User: How does an antibody grip a surface where nonpolar and aromatic side chains sit among acids and amides? Burying the first kind pays, but burying the second costs energy unless they find partners. The target is an ArsR family transcriptional regulator from Halobacteria, possibly just one domain of it.

Target sequence: MADIQDDVFDALSNEQRRQLLFTLVEYEESIDIDSPPDGFDGGQGAIVERYHVHLPKLADYGFIEWDPQTNVVEEGPRFETIRSVLRLLLENRETLPATLA

Starting antibody Fv: VH: QVQLVQSGGGVVQPRRSLRLSCAASGFTFSDAVMHWVRQAPGKGLEWVAVIPSSGNSKYYADSVKGRFTVSRDNSKNTLYLQMNSLRAEDTSVYYCAREELRRLSSGRVVFYFDTWGQGTLVTVSS VL: QPVLTQPPSASGSPGQRVTISCSGSSSSRGIYFLNWYQQLPGTAPKLLIYSYSNRASGVPDRFSGSKSGTSASLAISGLQSEDEAVYYCAALDASSNGLWVFGGGTKLTVL

This is the structural model for those sequences.
């Protein structure tokens, strides 16, 4: 439990990580990260960062489970910790800066 | 042909600085993800730094964080490593490497270092 | 505890088959995109195998790679004197913020 708030804010400090986490909150299914939903940046640099930094960081925090053999991403064992924050942000999207959601 | 040509090594005293260069040819450098990897004499390979093509998300090994800065000049097709506050344990051959992204027929994305520079020796000695 | 563990040495006679292992740490959350590199004496590393079992361009068929659980193997059949080198496995490690890690290397001696 110690440092879990720091983990949540670090997870939310990057646009790609926010997009992935919001997608998981809105979907009740896993994500094939090789062919993600619309809105994910398809540029080579963004893809490299996603695989090398963002997926591993979120998996290390326990917010996602990432199966590198299938590239399926789903909610991790600590996802409930961050879920309420994500829902709060989504429910208040129209009063927040556009770059947060 | 894809090629990485390194320069800038040498002997330096502790706490001094040195800048390494890695000149690229035969590919679109501005699209490439570039790395530095080092090897201390008689030891194995150690990953040092990455600079993605998007420019601003640089990452470093803990052993060099705060002392080394990776950068690139896309107009010169050149990758740099600025090494400050050098220590004896930084003595190594430094390699630049290009990371290749490939999408397999299954749709799976995979990564590897497909091209390496020839290596540049940095010796930190008093 | 290293993230990727290789035996420090291996040896074989010309014509033999040698296998080099690369084991992931049980404490790691995941090892991804495991590759093999060959480093001949005095040279830069060279890609041999990517994603466990795919040979890089120009690599002879006698080099092959395989996966078993969290472990990988590089096999060299028909061993030749020019195969004398240090062999490294490398992978992305989720526990290190998705950064590349190298095994310690295996020095192959051709007897």
């Amino acid at each position: 439990m110690a440092d879990i708030q720091d983990d949540v804010f670090d997870a939310l400090s990057n646009e790609q990580r926010r997009q992935l986490l919001f997608t998981l909150v809105e979907y009740e299914e896993s994500i094939d990260i090789d062919s993600p939903p619309d809105g994910f940046d398809g540029g080579q640099g963004a893809i490299v960062e996603r695989y090398h930094v963002h997926l591993p960081k979120l998996a290390d925090y326990g917010f996602i489970e990432w199966d590198p053999q299938t590239n399926v991403v789903e909610e991790g064992p600590r996802f409930e910790t961050i879920r309420s924050v994500l829902r709060l942000l989504l429910e208040n999207r129209e009063t927040l800066p556009a770059t947060l959601a | 042909q894809v090629q990485l040509v390194q320069s800038g090594g040498g002997v330096v005293q502790p706490r001094r600085s040195l800048r390494l260069s890695c000149a690229a040819s035969g590919f679109t450098f501005s699209d490439a993800v570039m790395h530095w990897v080092r090897q201390a004499p008689g030891k194995g390979l150690e990953w040092v730094a990455v600079i993605p093509s998007s420019g601003n998300s640089k990452y470093y090994a803990d052993s060099v964080k705060g002392r080394f800065t990776v950068s690139r000049d896309n107009s010169k097709n050149t990758l740099y490593l600025q090494m400050n506050s050098l220590r004896a344990e930084d003595t190594s051959v430094y390699y630049c490497a290009r990371e290749e992204l490939r999408r397999l027929s299954s749709g799976r994305v995979v990564f590897y270092f497909d091209t390496w520079g020839q290596g540049t020796l940095v010796t930190v000695s008093s | 505890q290293p993230v990727l563990t290789q035996p420090p040495s291996a040896s074989g006679s010309p014509g033999q088959r040698v296998t080099i292992s690369c084991s992931g740490s049980s404490s790691s959350r995941g090892i991804y995109f495991l590759n093999w590199y060959q480093q001949l004496p005095g040279t830069a590393p060279k890609l041999l195998i990517y994603s466990y079992s795919n040979r890089a361009s120009g690599v002879p068929d006698r080099f092959s790679g395989s996966k078993s659980g969290t472990s990988a193997s590089l096999a060299i059949s028909g061993l030749q004197s020019e195969d004398e080198a240090v062999y490294y496995c490398a992978a992305l490690d989720a526990s290190s913020n998705g950064l590349w890690v190298f095994g310690g290397g295996t020095k192959l001696t051709v007897l």

Expert: It needs both a close fit and well-placed polar groups. Nothing here is measured: all structures and outcomes come from a model that predicts structure. Residues are numbered sequentially along each chain, not by an antibody scheme. The starting design has no reliable pose, so its contacts are unknown.

User: The first round combines heavy-chain E99H and R108T, in CDR-H3, with light-chain A94L, in CDR-L3. What happens?

Expert: The variant is a poorer predicted binder than the start. It has no dependable pose either, so contacts cannot explain the drop.

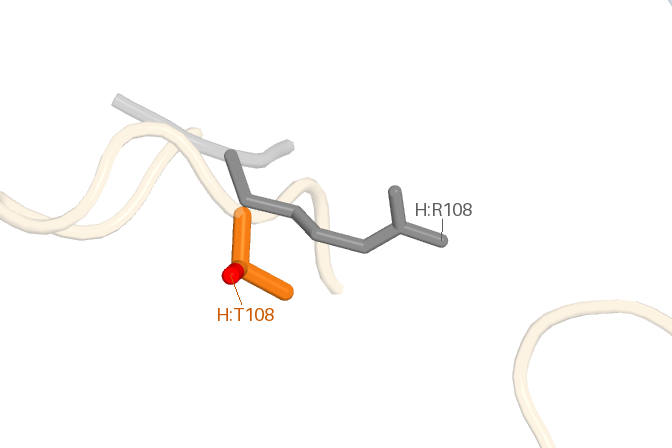
Heavy-chain R108T, with no target residue near enough to draw; in these close-ups old side chains are gray, new ones orange and target residues blue. Only one of the repeated predictions is pictured each time, with dashes for its possible hydrogen bonds; the description keeps to bonds found in a majority of the models.

User: What about heavy-chain R108T alone?

Expert: Predicted binding is about the same, and the swap is not kept. Thr108 only grazes the target's Asp34 and Asn71. This suggests that the earlier drop involved at least one of the other swaps.

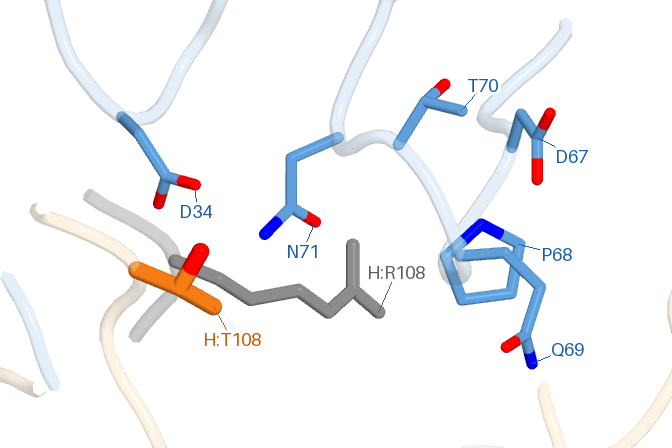
Heavy-chain R108T beside target Asp34, Pro68, Gln69 and Asn71.

User: And heavy-chain E99Q, V109T and F111Y, all in CDR-H3?

Expert: Together they make a poorer predicted binder. They remove a charge and add hydroxyls to nonpolar positions, but with no trustworthy pose the cause stays open.

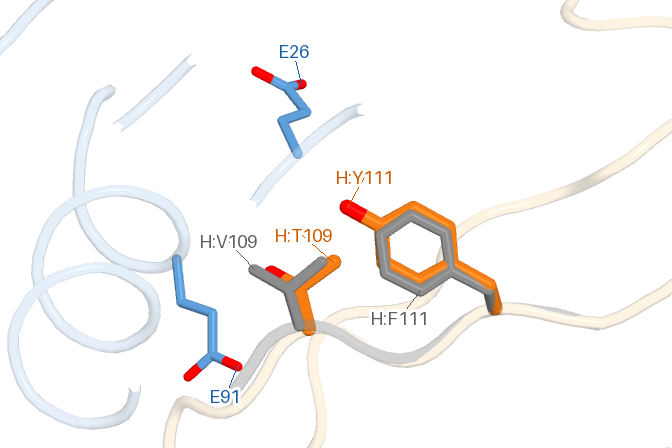
Heavy-chain V109T and F111Y, superimposed, with target Glu26 and Glu91.

User: How does heavy-chain E99S fare with light-chain I31Y in CDR-L1 and G98N in CDR-L3?

Expert: This is a poorer predicted binder than the start, and its placement is still uncertain. Every set that replaces heavy-chain Glu99 has lost so far, though none isolates it.

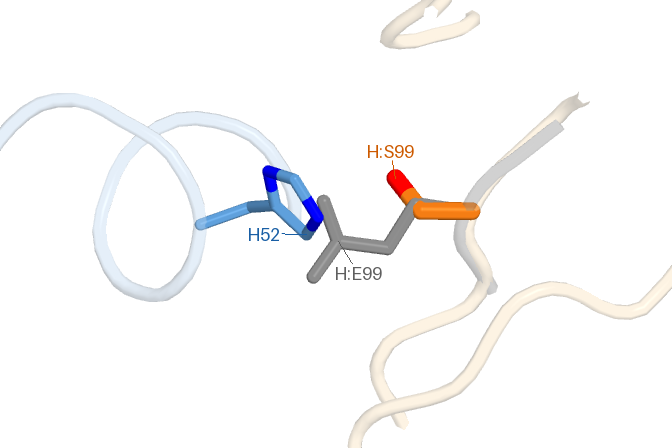
Heavy-chain E99S, superimposed, with target His52.

User: Heavy-chain R108K keeps the positive charge. Does it matter which base sits there?

Expert: The variant is neither a better nor a poorer predicted binder, so the start stays. Lys108 hydrogen-bonds to the backbone of target Pro68 and lies against Gln69. A long basic side chain can apparently reach that loop, though with no net gain here.

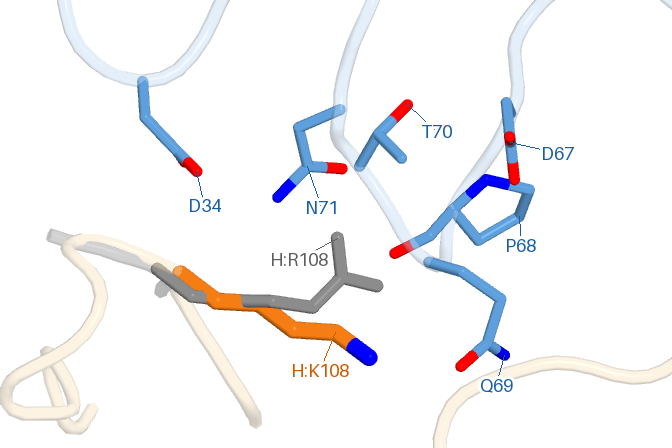
Heavy-chain R108K beside target Asp34, Pro68 and Gln69.

User: Next come heavy-chain S54Y in CDR-H2 and F111G, with light-chain Y32H in CDR-L1.

Expert: The result is a poorer predicted binder with no settled pose. Glycine removes an aromatic ring and loosens the backbone, which could hurt, but no contacts confirm that.

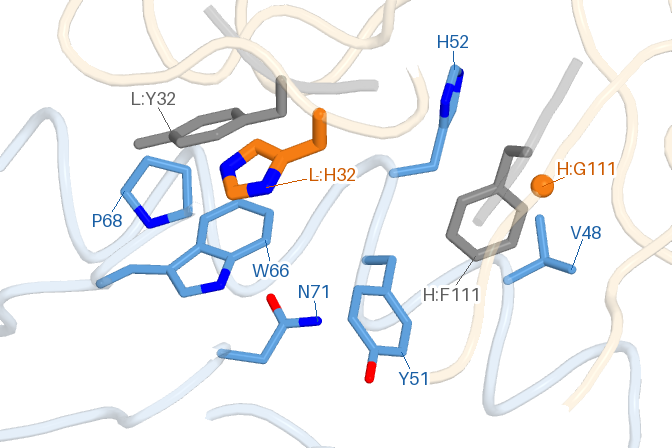
Light-chain Y32H and heavy-chain F111G with target Val48, Tyr51, His52 and Pro68.

User: What of heavy-chain S57K in CDR-H2, together with R108Q and F111S?

Expert: Again a poorer predicted binder, and again no reliable contacts to explain it. Heavy-chain Phe111 has now been replaced in several losing sets, always alongside other swaps.

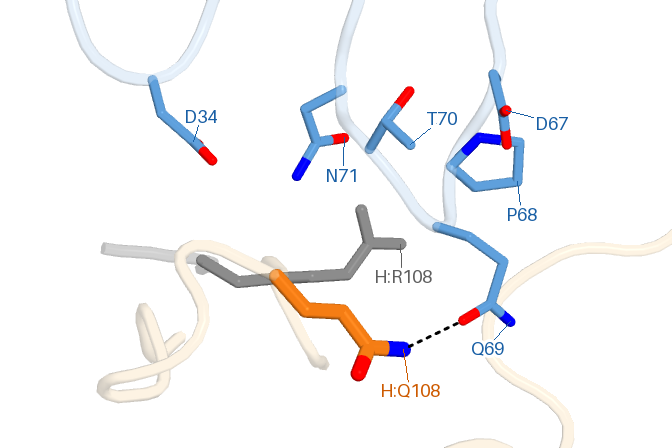
Heavy-chain R108Q near target Asp34, Pro68, Gln69 and Asn71.

User: Heavy-chain P52L exchanges a CDR-H2 proline of the starting design for leucine. What does that do?

Expert: It gives a better predicted binder, which becomes the best design so far. Leu52 rests against Val48 and Glu49 on a target helix. Leucine reaches farther than proline and probably covers nonpolar surface there, although freeing the loop's backbone may also help.

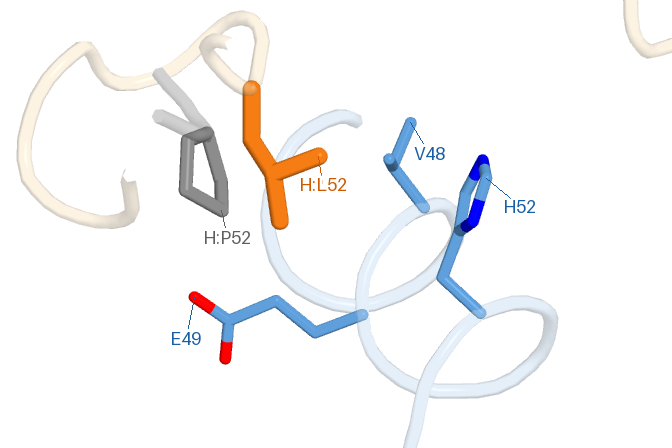
Heavy-chain P52L against target Val48, Glu49 and His52.

User: On that design, what about heavy-chain L101N with light-chain R29E and F33Y?

Expert: Beforehand, heavy-chain Leu101 brushes target Val48, light-chain Arg29 brushes Ala59 and Asp60, and light-chain Phe33 has no lasting contact. The swaps make a far poorer predicted binder, and the pose becomes unreliable. An amide beside valine and a new acid near Asp60 are both plausible causes.

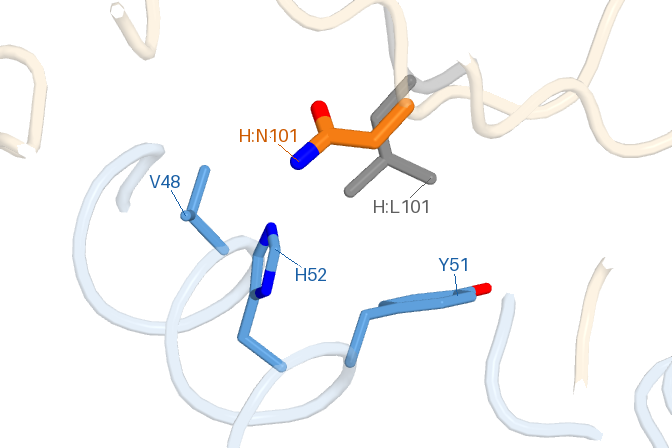
Heavy-chain L101N, superimposed, with target Val48, Tyr51 and His52.

User: And heavy-chain V33T in CDR-H1, plus light-chain A94T and W100H in CDR-L3?

Expert: Heavy-chain Val33 sits against target Val48. Light-chain Ala94 skims Pro56 and Asp60, and Trp100 skims His52. This trio is a better predicted binder, and all three swaps carry forward.

Thr33 keeps the Val48 contact, His100 still only skims His52, and Thr94 now leans on target Trp66. Light-chain Tyr32 leaves Trp66 to touch and hydrogen-bond with Asn71, while heavy-chain Arg108 adds a hydrogen bond to the Gln69 backbone. Threonine's extra bulk may help seat the light chain, but no swap can be credited alone.

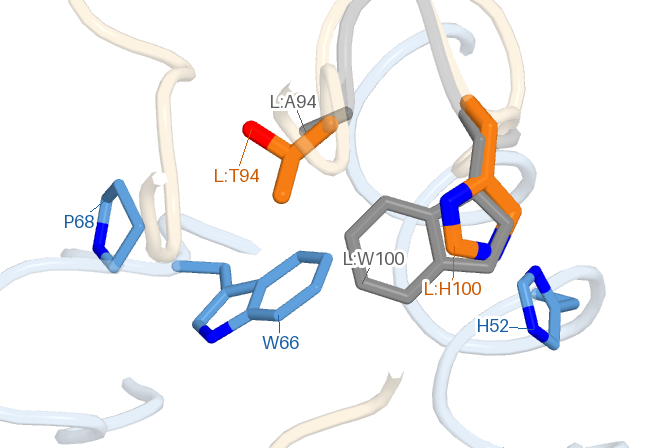
Light-chain A94T and W100H, superimposed, with target His52, Trp66 and Pro68.

User: Heavy-chain Arg108 now hydrogen-bonds to the backbone of target Pro68 and Gln69. Can R108N do that job?

Expert: That one swap yields a far poorer predicted binder, with no dependable pose. Asparagine is uncharged and probably too short to reach those backbone groups. Threonine may have been tolerated earlier because the starting design had no firm pose to lose.

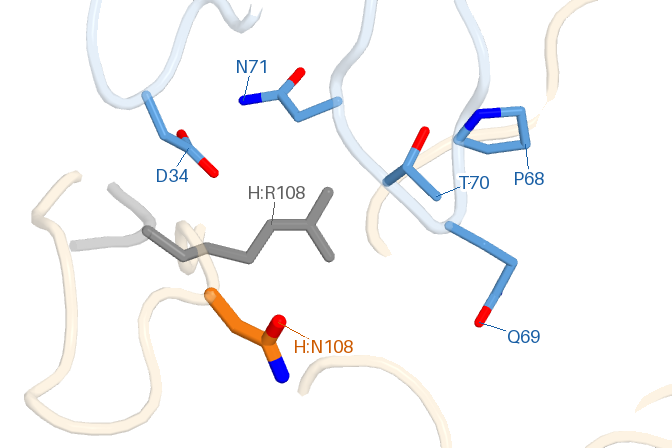
Heavy-chain R108N near target Asp34, Pro68, Gln69 and Asn71.

User: What about light-chain Y32N, Y52R and L92Y?

Expert: Light-chain Tyr32 lies against target Tyr51, Pro68 and Asn71, hydrogen-bonding to the last. Tyr52, in CDR-L2, makes no steady contact, and Leu92, in CDR-L3, just reaches His52. The combination is a poorer predicted binder.

Asn32 hydrogen-bonds to the Pro68 backbone but gives up the packing, and Arg52 finds no partner. Tyr92 hydrogen-bonds to the Tyr51 backbone and to His52, which it also presses against, as does heavy-chain Leu52. Meanwhile heavy-chain Val109 leaves Ile47, and hydrogen bonds vanish from light-chain Lys67 to Gln69 and from the light-chain Gly98 backbone to His52. The new contacts seem not to repay those losses.

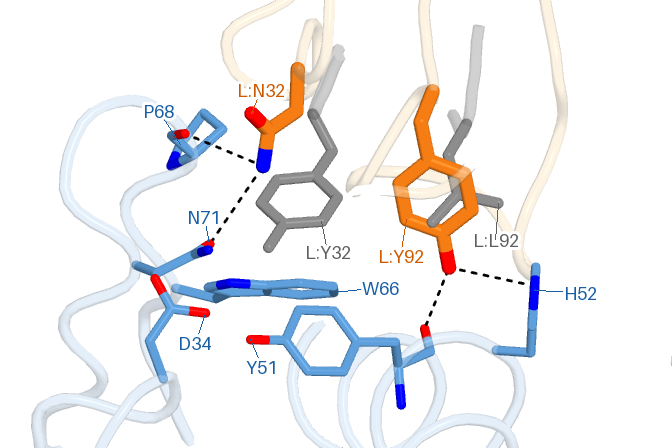
Light-chain Y32N and L92Y with target Tyr51, His52, Pro68 and Asn71.

User: How about heavy-chain G107P with light-chain G98I and L99F?

Expert: Heavy-chain Gly107 grazes target Asp34, light-chain Gly98 has its backbone hydrogen bond to His52, and light-chain Leu99 has no regular contact. A poorer predicted binder results.

Pro107 only grazes Asp34 and Asn71. Phe99 packs against His52 and Val53, and light-chain Leu92 against His52, but Ile98 loses the hydrogen bond and heavy-chain Val109 loses Ile47. Glycine may allow a close backbone approach that branched isoleucine prevents.

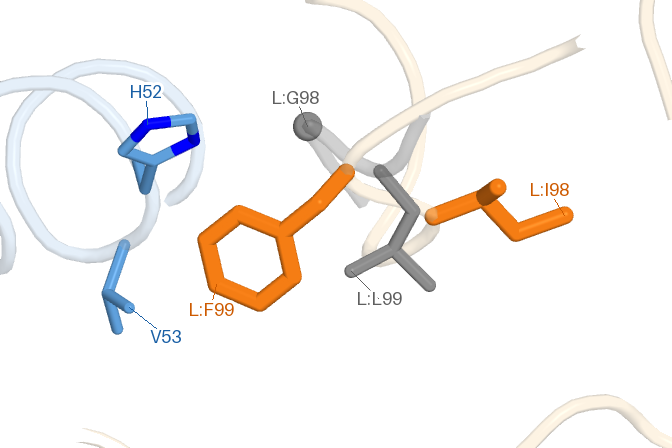
Light-chain G98I and L99F, superimposed, with target His52 and Val53.

User: Then heavy-chain L52F and R108F, with light-chain G30D?

Expert: Heavy-chain Leu52 covers target Val48 and Glu49, Arg108 holds the backbone of Pro68 and Gln69, and light-chain Gly30 is just within reach of Pro68. The variant is a poorer predicted binder.

Phe52 extends its coverage to His52 and Val53, while Phe108 merely rests on Asn71 and Asp30 has no steady contact. Heavy-chain Glu100 gains a hydrogen bond to Gln44, and light-chain Leu92 and Thr94 gain packing on His52 and Pro68 respectively. However, heavy-chain Val109 loses Ile47 and light-chain Lys67 loses Gln69. Phenylalanine cannot replace arginine's hydrogen bonds, which may outweigh the added packing.

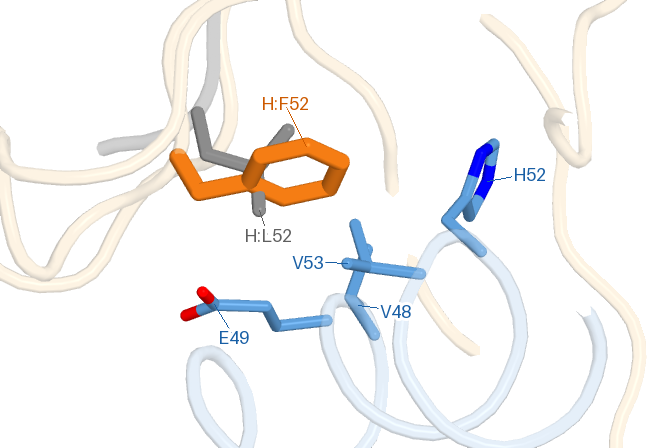
Heavy-chain L52F against target Val48, Glu49, His52 and Val53.

User: Light-chain Y32F removes only the hydroxyl from the tyrosine that touches target Tyr51 and Pro68 and hydrogen-bonds to Asn71. What follows?

Expert: It is an equally good predicted binder, or nearly so, and is not adopted. Phe32 keeps Tyr51 and Pro68 and trades Asn71 for Trp66, while light-chain Thr94 picks up Pro68. The hydrogen bond looks dispensable, so packing is probably this position's main job.

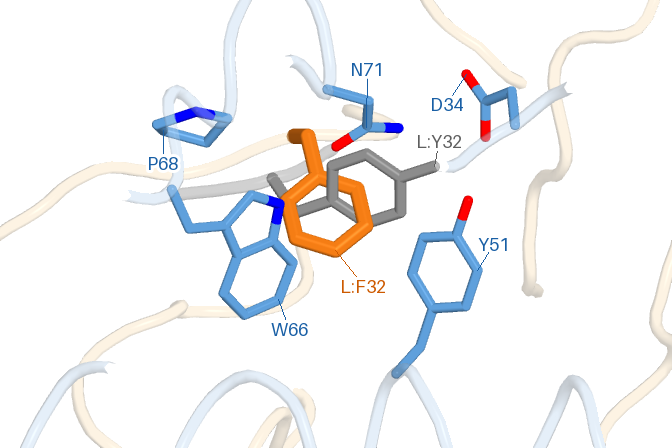
Light-chain Y32F among target Tyr51, Trp66, Pro68 and Asn71.

User: What do heavy-chain E99I and light-chain I31F and G98I do?

Expert: Heavy-chain Glu99 both touches and hydrogen-bonds to target His52, which the light-chain Gly98 backbone also holds. Light-chain Ile31 lightly touches Pro68 and Gln69. With these swaps the design is a far poorer predicted binder and has no reliable pose. Disturbing both hydrogen-bond partners of His52 is a likely cause, though the bulkier Phe31 could contribute.

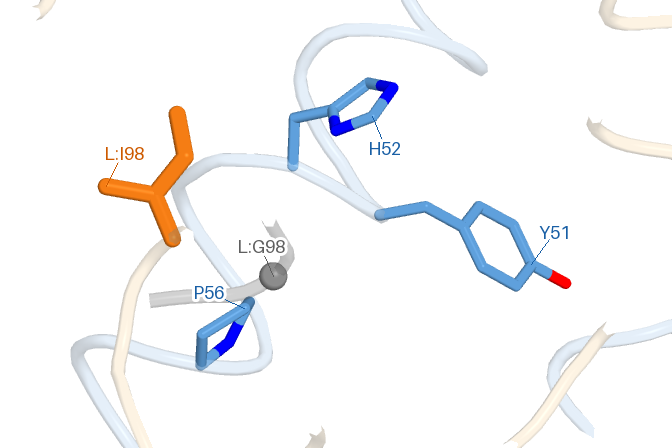
Light-chain G98I, superimposed, with target Tyr51, His52 and Pro56.

User: And heavy-chain G107R with light-chain Y32M and N97L?

Expert: Heavy-chain Gly107 hardly meets target Asp34. Light-chain Tyr32 has its contacts with Tyr51, Pro68 and Asn71, and Asn97, in CDR-L3, skims His52 and Pro56. This set makes a better predicted binder and is kept.

Arg107 lies against Asp34. Its neighbor Arg108 forms a salt bridge with that acid, giving up its hydrogen bond to Pro68, and heavy-chain Phe111 gains contact with His52. Met32 preserves the packing on Tyr51 and Pro68, while Leu97 only brushes His52, Val53 and Pro56. Positive charge around Asp34 plausibly helps, but the swaps are not tested separately.

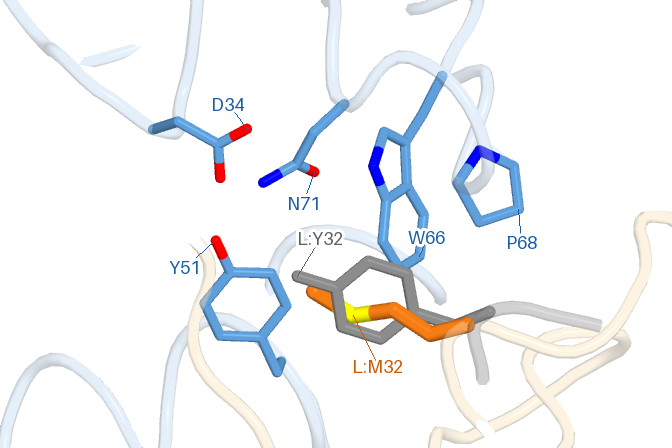
Light-chain Y32M among target Tyr51, Trp66, Pro68 and Asn71.

User: Which design is best overall?

Expert: That one, carrying heavy-chain V33T, P52L and G107R and light-chain Y32M, A94T, N97L and W100H. It is a far better predicted binder than the start, although confidence in its interface is only moderate.

Final sequence: VH: QVQLVQSGGGVVQPRRSLRLSCAASGFTFSDATMHWVRQAPGKGLEWVAVILSSGNSKYYADSVKGRFTVSRDNSKNTLYLQMNSLRAEDTSVYYCAREELRRLSSRRVVFYFDTWGQGTLVTVSS VL: QPVLTQPPSASGSPGQRVTISCSGSSSSRGIMFLNWYQQLPGTAPKLLIYSYSNRASGVPDRFSGSKSGTSASLAISGLQSEDEAVYYCAALDTSSLGLHVFGGGTKLTVL

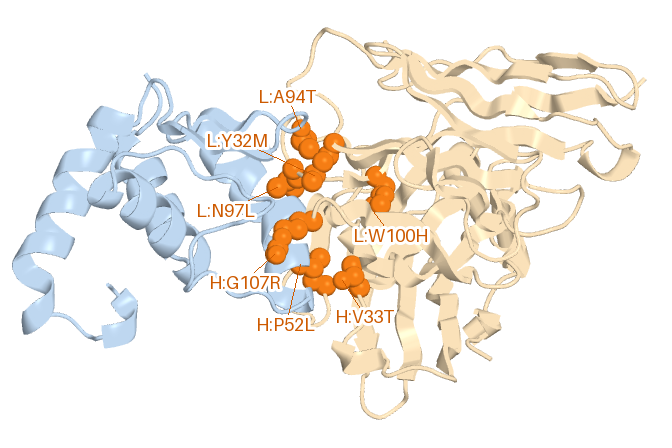
The final complex, with the target pale blue, the binder pale orange and side chains that differ from the start as orange spheres.

User: So what does this target want from a binder?

Expert: The predictions favor mostly nonpolar cover for the target's helical stretch from Gln44 to Val53. Heavy-chain Leu52, the one swap that helps on its own, supplies it along with Thr33, Tyr59, Leu101, Val109 and Phe111. Within that patch, target His52 takes hydrogen bonds from heavy-chain Glu99 and the backbone of light-chain Gly98.

Near the target's loops, they favor long basic side chains: heavy-chain Arg108 for Asp34 and the Gln69 backbone, probably Arg107 beside it, and light-chain framework Lys67 for Gln69. Light-chain position 32 suits a sizeable hydrophobic residue against Tyr51 and Pro68, with Thr94 on Trp66 and Arg29 on Ala59 and Pro68.

The clearest thing to avoid is a short, neutral replacement for heavy-chain Arg108 once it is engaged. Combined swaps also argue, less firmly, against replacing heavy-chain Glu99 or Phe111 or light-chain Gly98, against new acids in CDR-L1, and against extra bulk that gains contacts at the expense of existing ones.